# An antibody Fv against a Lentzea nucleotide pyrophosphohydrolase

The target was a nucleotide pyrophosphohydrolase from Lentzea, possibly a single domain of the protein. Its binding site lay on helices and mixed hydrophobic patches with charged side chains.

Target sequence: MPRVSTSESSAMSLEELLREARDEMLRGGNHEGAGVAEELMAASVALDELDAAVGRQDDDAAAFHAKLLERLLAGIGTYDFCVSARKRKR

Starting Fv: VH: EVQLQQSGPELVKPGASVKMSCKASGYSSTSSTIHWNKQSHGKSLEWIGYINPSNGGTGYNHKFKGKATLTVDKSSSTAYMDVRTLTSEDSAVYYCGRFYYFGGAYWGQGTTLTVSS VL: DVLMTQTPLSLPVSLGDQASISCRSSQTIDYAHLTSLLEWYLQKPGQSPKLLIYKAPLKASGVPDRFSGSGSGTDFTLKISRVEAEDLGVYYCFQTLYLQDTFGGGTKLEIK

All structures and binding effects described here were computed, and none was measured in a laboratory. H: and L: mark the binder's heavy and light chains, and residues without a prefix belong to the target. Numbering is sequential along each chain and follows no antibody scheme. Each mutant was made from, and compared with, the best design up to that point, called the current lead.

## The light-chain face and the interface rim

With H:Y100F, L:Y31P, L:Y54P and L:S61A, predicted binding weakened sharply. The mutant could not be placed reliably on the target. In the starting design, L:Tyr31 of CDR-L1 lay among Ala42, Val45, Ala46, Phe64, His65 and Leu68, hydrogen bonding to His65 and the Ala46 backbone. Framework residue L:Tyr54 bonded to the His31 backbone, while the other mutated residues only grazed the target. Proline cannot make those side-chain bonds and may have distorted the chain, but no mutation was isolated.

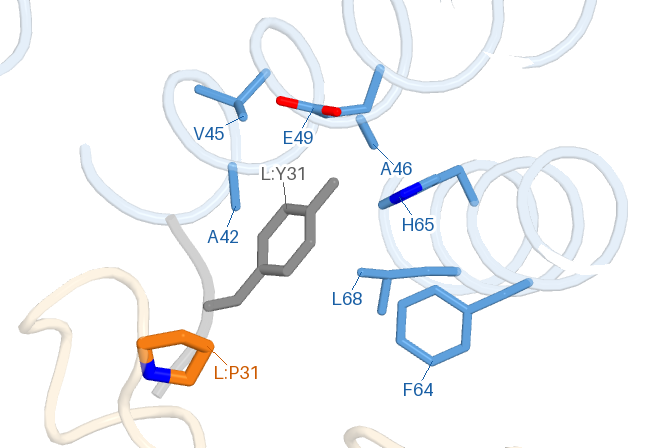
L:Y31P laid onto the earlier design's pose near Val45, Phe64, His65 and Leu68, with the old side chain in gray, the new one in orange and target residues in blue. Here and below, any dashes link polar atoms that lie close in one sampled model; the text counts only contacts that most of the models share.

The computed effect of L:K59R on binding, judged against the current lead, was neutral. Like lysine, arginine at this CDR-L2 position rested against His31 and hydrogen bonded to it through the binder's backbone, an interaction that needs no particular side chain.

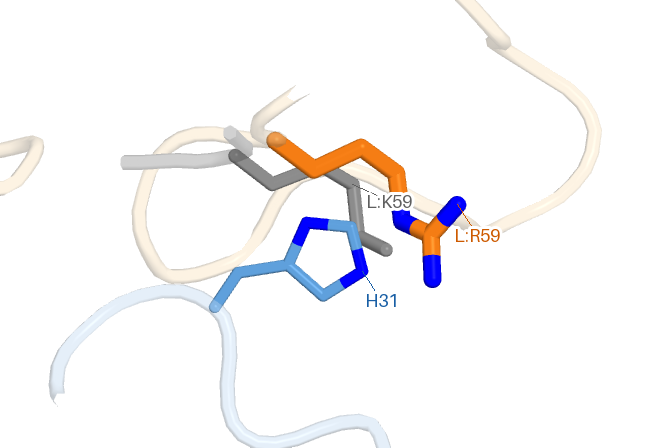
L:K59R beside His31.

Adopting H:Y106N was predicted to leave the target held equally tightly. Neither residue at this CDR-H3 position touched the target consistently. Elsewhere, the hydrogen bond to Lys67 passed from H:Tyr50 to the H:Thr58 backbone. The lead stayed unchanged.

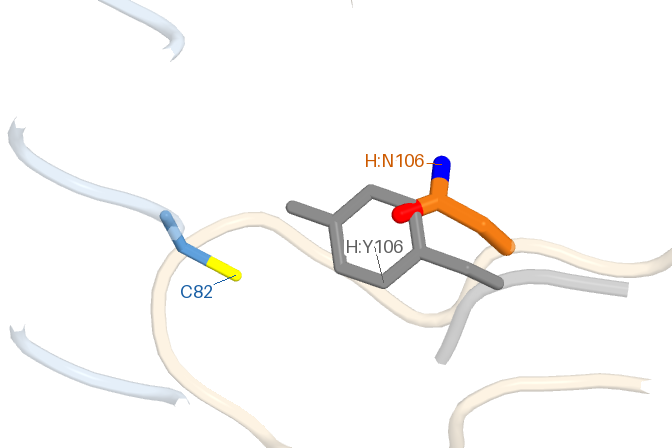
H:Y106N with Cys82.

With L:Y31N, L:T35P, L:K59G and L:L99P, predicted binding fell steeply. No dependable binding pose emerged. The mutations removed the L:Tyr31 ring and altered residues lying against Glu38 (L:Thr35), against His31 (L:Lys59) and at the edge of Arg71 (L:Leu99). Prolines and glycine could also have reshaped the loops, so the cause remained open.

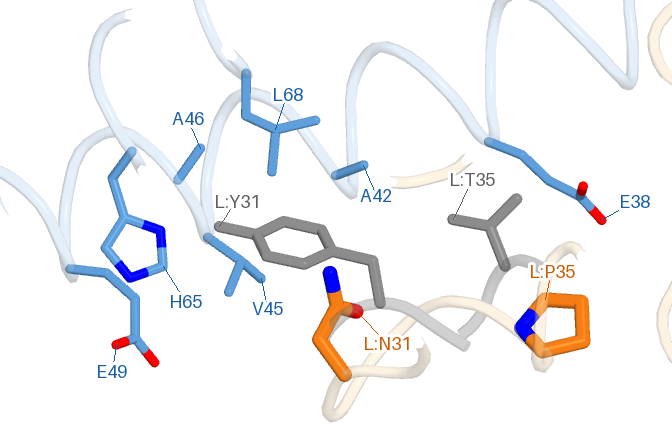
L:Y31N and L:T35P near Glu38, Val45, His65 and Leu68.

## Around Lys67, Leu68 and Arg71

The effect of H:Y50W on modelled binding was neutral. In CDR-H2, tryptophan gave up the tyrosine's hydrogen bond to Lys67 and only brushed Lys67, Glu70 and Arg71. H:Thr58 and L:Leu99 gained contact with Lys67, while L:Leu58 left Leu26 and Ala34. Gains and losses may have cancelled, and the mutant did not replace the lead.

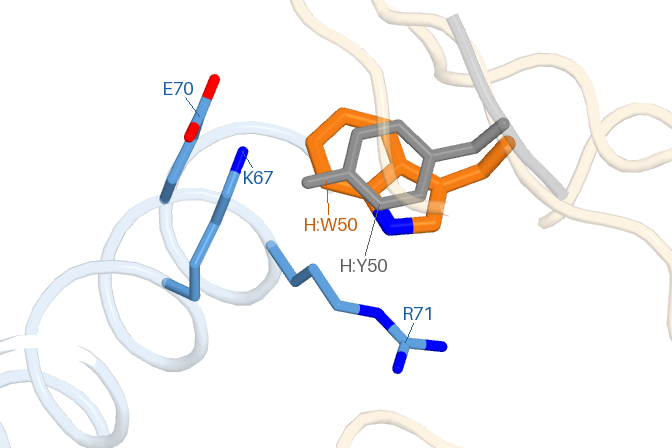
H:Y50W beside Lys67, Glu70 and Arg71.

Adopting L:L37W was predicted to leave the target held more tightly. Leucine at this CDR-L1 position had hardly reached Leu68, whereas tryptophan settled against both Leu68 and Leu72. The larger ring probably covered hydrophobic surface that had been left open, outweighing the lost contact between L:Leu34 and Met41. This mutant became the current lead.

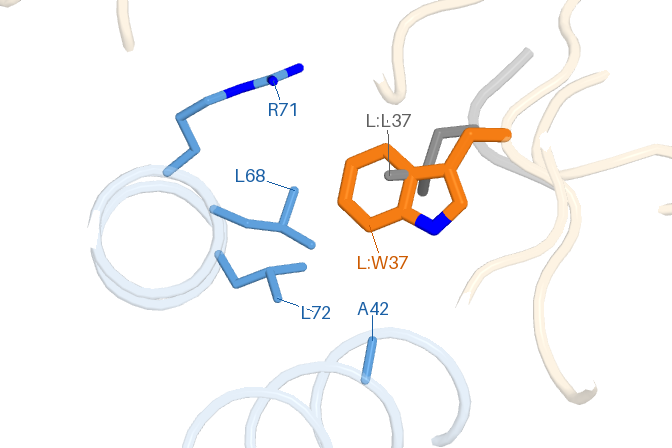
L:L37W with Ala42, Leu68, Arg71 and Leu72.

## The Val45 and Phe64 patch

With L:Y31D, predicted binding weakened greatly. The lead's tyrosine had nestled against Val45, Ala46, Phe64, His65 and Leu68 and hydrogen bonded to His65, but the mutant had no trustworthy pose. A short, charged aspartate was presumably a poor substitute for a ring in this mostly nonpolar hollow.

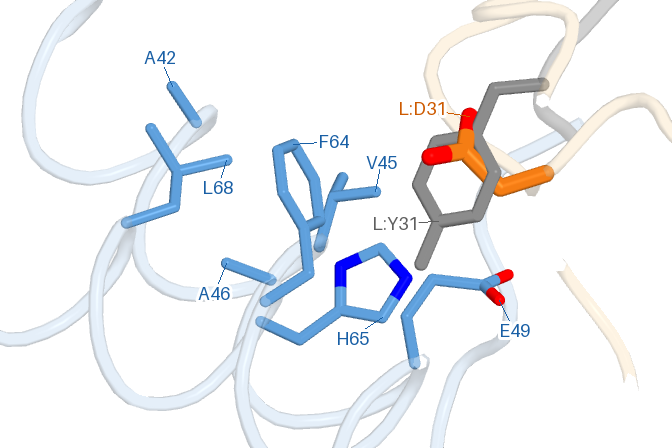
L:Y31D near Val45, Ala46, Glu49, Phe64, His65 and Leu68.

The computed effect of L:Y31E, against the same lead, was a large reduction in binding. Again the complex could not be modelled with confidence. Glutamate's extra length did not compensate, suggesting that the hollow needed the ring, disfavored a buried negative charge, or both.

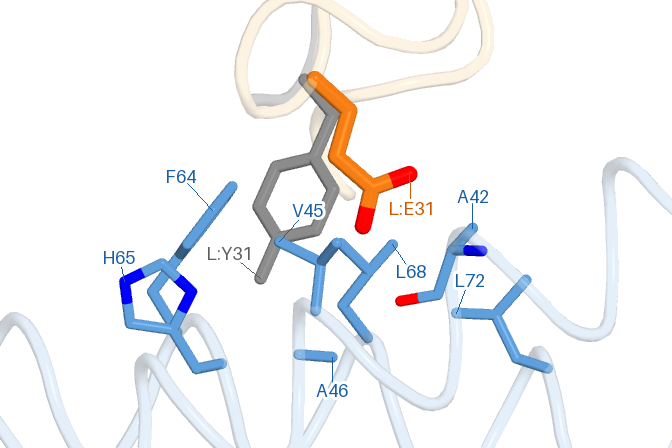
L:Y31E laid onto the earlier design's pose, near Val45, Phe64, His65 and Leu68.

Should L:L97D be adopted, the prediction ran, the target would be held about as tightly as before. This CDR-L3 leucine had touched Phe64 and Leu68, while aspartate made no lasting contact. The L:Thr96 backbone also lost its bond to Arg71, but H:Tyr101 gained contact with Val36 and a bond to the Ile76 backbone, perhaps compensating. The lead kept its leucine.

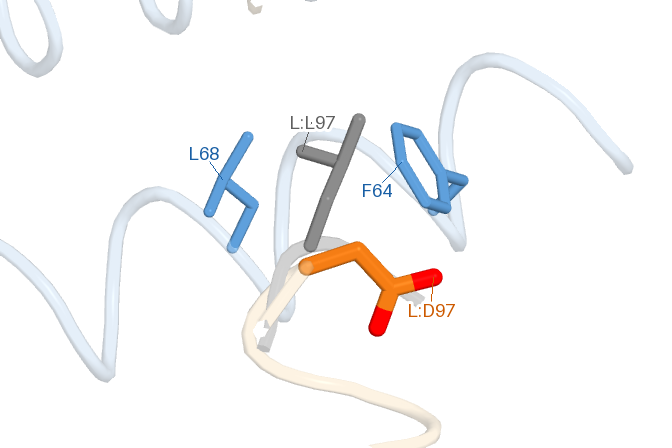
L:L97D beside Phe64 and Leu68.

With H:Y27F, L:Y31L, L:A32K and L:T35Y, predicted binding dropped markedly. No reliable pose was found. H:Tyr27 had leaned on Phe81, L:Ala32 had skimmed Val45, and L:Thr35 had met Glu38. Leucine at L:31 retained hydrophobicity without the ring or hydroxyl, though crowding by the larger residues at L:32 and L:35 could equally have been responsible.

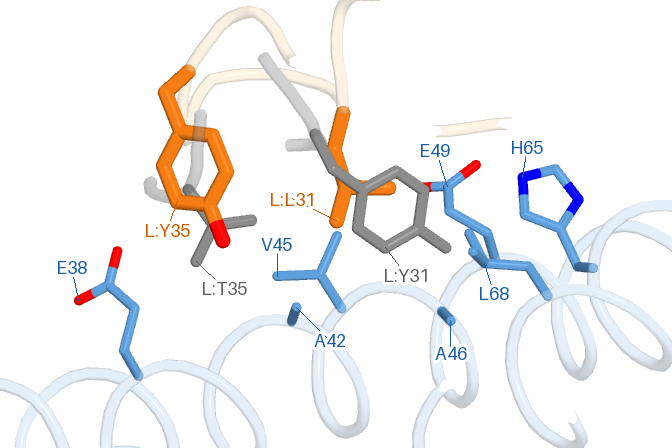
L:Y31L and L:T35Y near Glu38, Val45, His65 and Leu68.

## CDR-H3 and the surrounding loops

The combined effect of H:F102Y, L:A32Q, L:L34E and L:L58Y on predicted binding was a reduction. The mutant's placement was uncertain. In the lead, H:Phe102 had covered Val36 and Tyr79, L:Ala32 had grazed Val45, L:Leu34 had met Glu15 and Val45, and L:Leu58 had touched Leu26 and Ala34. Added polarity at these largely nonpolar contacts may have been costly, as may a new glutamate facing Glu15.

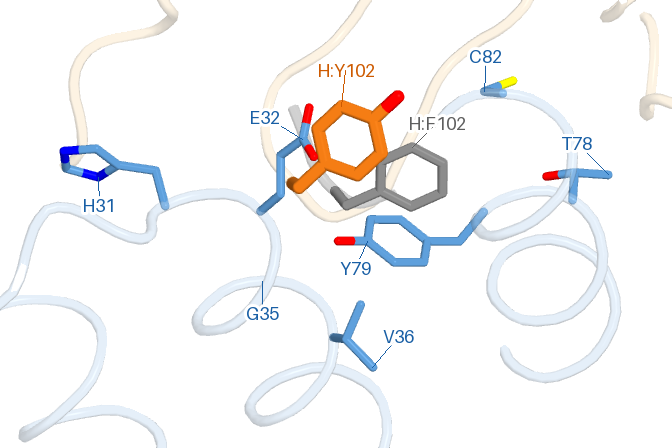
H:F102Y near Glu32, Val36, Thr78, Tyr79 and Cys82.

Adopting H:Y100M was predicted to tighten the hold on the target. Methionine in CDR-H3 lay against Thr78 and Cys82, just as tyrosine had, so the contacts did not explain the gain. A slimmer, more flexible side chain may simply have fitted better. The mutant became the current lead, retaining L:L37W.

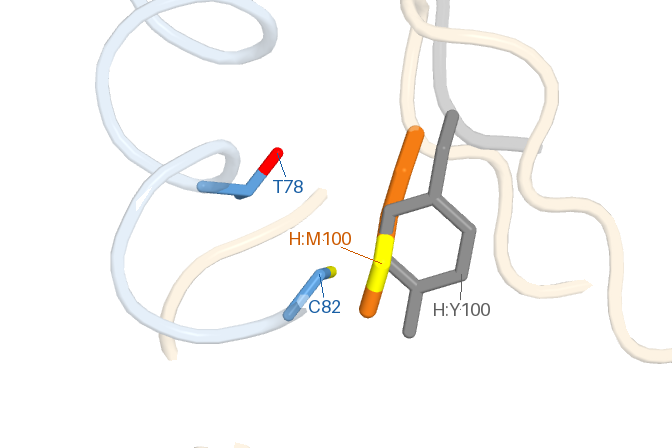
H:Y100M beside Thr78 and Cys82.

With H:Y50T, H:Y106V, L:Y31R and L:T96E, modelled binding weakened severely. No convincing pose remained. H:Tyr50 had bonded to Lys67 and the L:Thr96 backbone to Arg71, while H:Tyr106 had made no regular contact. Since H:50 and H:106 had each tolerated another substitution, replacing L:Tyr31 in its hollow was a plausible but unproven cause.

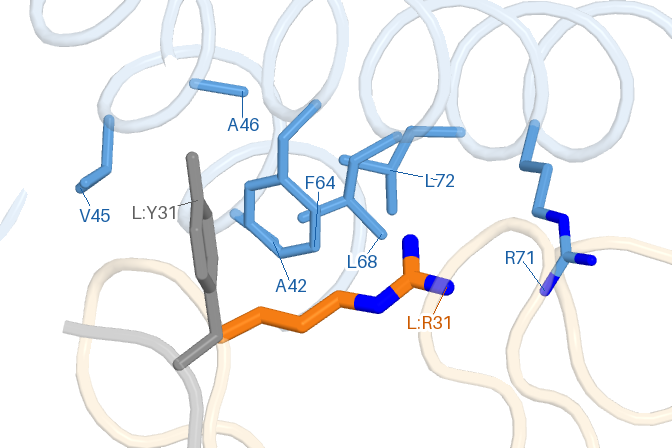
L:Y31R laid onto the earlier design's pose, near Val45, Phe64, Leu68 and Arg71.

The effect of H:Y50W, H:F102W, H:Y106W and L:K55Y on computed binding, judged against the current lead, was an improvement. H:Trp102 kept the phenylalanine's contacts with Val36 and Tyr79 and extended to Glu32, Thr78 and Cys82. H:Trp50 traded a hydrogen bond for packing along Lys67, Glu70 and Arg71, whose long side chains offer nonpolar surface. In CDR-L2, L:Tyr55 stayed against Glu38 and replaced a salt bridge to Glu39 with a hydrogen bond. H:Trp106 made no steady contact.

Elsewhere, L:His33 gained a bond to Glu15 and L:Tyr31 regained its bond to the Ala46 backbone, while L:Thr96 lost its bond to Arg71. Broader aromatic coverage may have driven the gain, but no single mutation could be credited, and H:Y50W alone had been neutral earlier. All four were carried into the new lead.

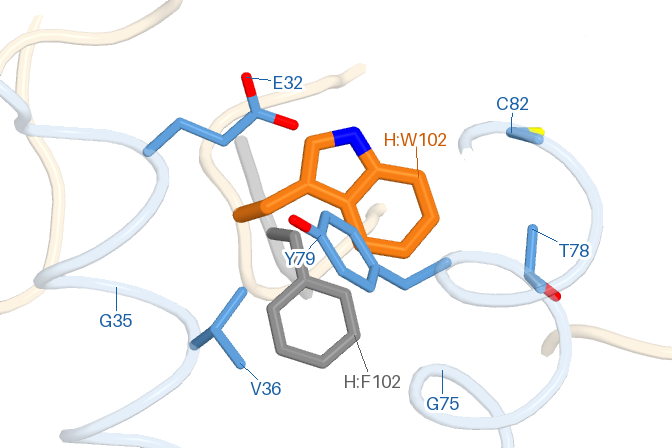
H:F102W among Glu32, Val36, Thr78, Tyr79 and Cys82.

## From Phe64 to Arg71, and the His31 edge

Adopting L:L99V was predicted to leave the target held far more weakly. By this stage the CDR-L3 leucine sat against Phe64, Lys67 and Leu68, and valine lost steady contact with all of them. H:Trp50 also left Arg71, and H:Thr58 lost its bond to Lys67. The shorter, branched side chain probably could not span the gap, loosening its neighbors too.

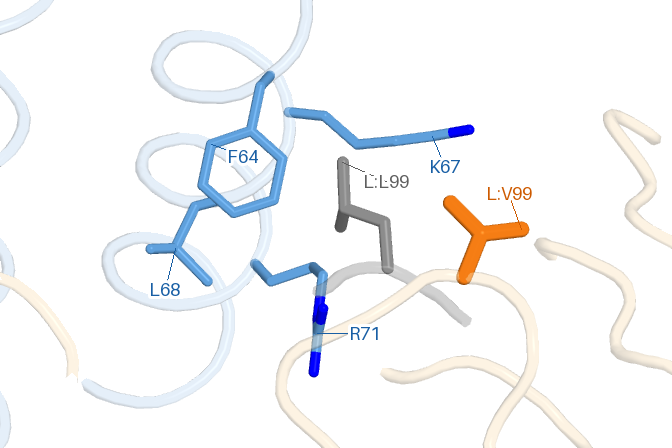
L:L99V near Phe64, Lys67, Leu68 and Arg71.

With L:K59V, predicted binding held steady. Valine preserved both the backbone hydrogen bond and the packing with His31. Together with the arginine mutant, this suggested that positive charge was dispensable here. The lead kept lysine.

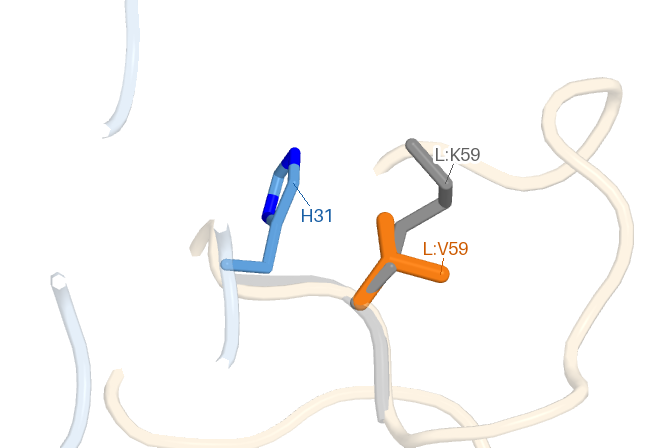
L:K59V beside His31.

The modelled effect of H:G57W on binding was neutral. Glycine in CDR-H2 had scarcely touched Glu70, and tryptophan lay against it. Covering a charged residue at the rim apparently offered little, and the mutation was not kept.

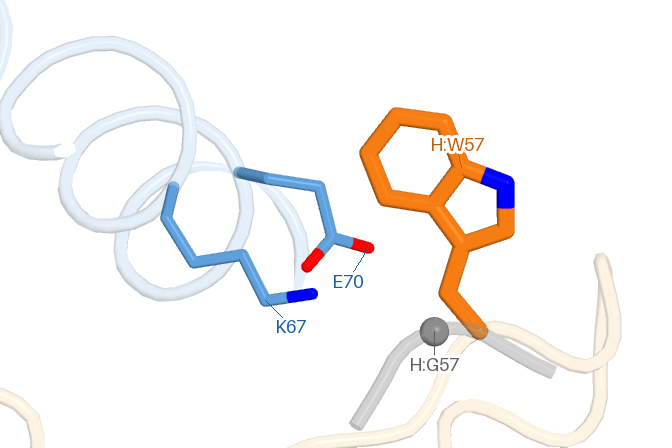
H:G57W with Lys67 and Glu70.

Should H:N55R, L:T35N, L:T96E and L:L99W be adopted, the prediction ran, the target would be held much more weakly. L:Glu96 formed a salt bridge and a backbone bond with Arg71, which threonine had only brushed. H:Arg55 still just grazed Glu70, and L:Asn35 preserved the contacts with Glu38. L:Trp99, however, kept Lys67 while losing Phe64 and Leu68, and the bonds from L:Tyr31 to Ala46 and L:His33 to Glu15 disappeared. A poor fit at L:99 would agree with the valine result, although it was not isolated here.

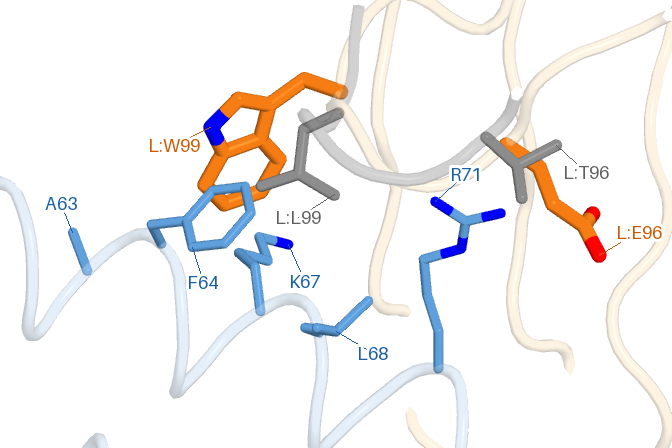
L:L99W and L:T96E near Phe64, Lys67, Leu68 and Arg71.

## The resulting design

The best design overall carried L:L37W, L:K55Y, H:Y50W, H:Y100M, H:F102W and H:Y106W. It was predicted to bind far better than the starting Fv, with moderate confidence in the modelled interface.

Final Fv: VH: EVQLQQSGPELVKPGASVKMSCKASGYSSTSSTIHWNKQSHGKSLEWIGWINPSNGGTGYNHKFKGKATLTVDKSSSTAYMDVRTLTSEDSAVYYCGRFMYWGGAWWGQGTTLTVSS VL: DVLMTQTPLSLPVSLGDQASISCRSSQTIDYAHLTSWLEWYLQKPGQSPKLLIYYAPLKASGVPDRFSGSGSGTDFTLKISRVEAEDLGVYYCFQTLYLQDTFGGGTKLEIK

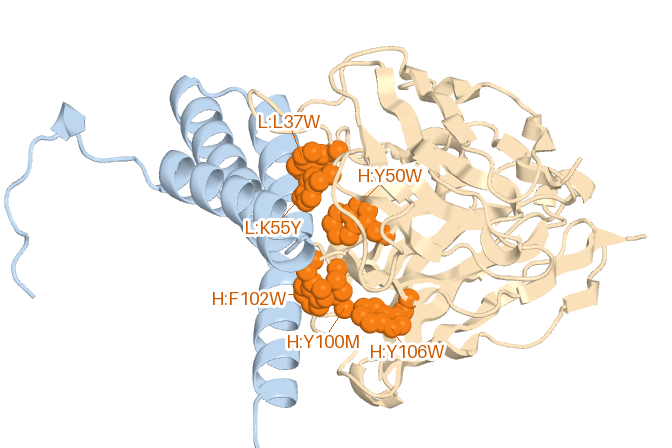
The whole final complex, with the target in pale blue, the binder in pale orange and side chains that differ from the start as orange spheres.

## What the target wanted from a binder

The predictions favored well-fitted hydrophobic side chains around Leu68: tyrosine at L:31 in the hollow by Val45, Ala46 and His65, tryptophan at L:37 reaching Leu72, and leucine at L:99 against Phe64 and Lys67. Near Thr78, they preferred methionine to tyrosine at H:100. Tryptophans at H:102 and H:50 and tyrosine at L:55 were favored only as part of a group. The best model also kept polar links from L:Tyr54 and the L:59 backbone to His31, and a salt bridge from L:Asp101 to Arg71.

The predictions argued against acidic residues at L:31 and valine at L:99. Indeed, every mutant that replaced either residue was predicted to bind much more weakly, though most carried other mutations too. L:59, L:97, H:57 and H:106 tolerated the single substitutions tried. Extra contact alone was not enough: bulk against Glu70 brought no predicted gain, and a new salt bridge to Arg71 did not rescue a mutant that had lost hydrophobic packing nearby.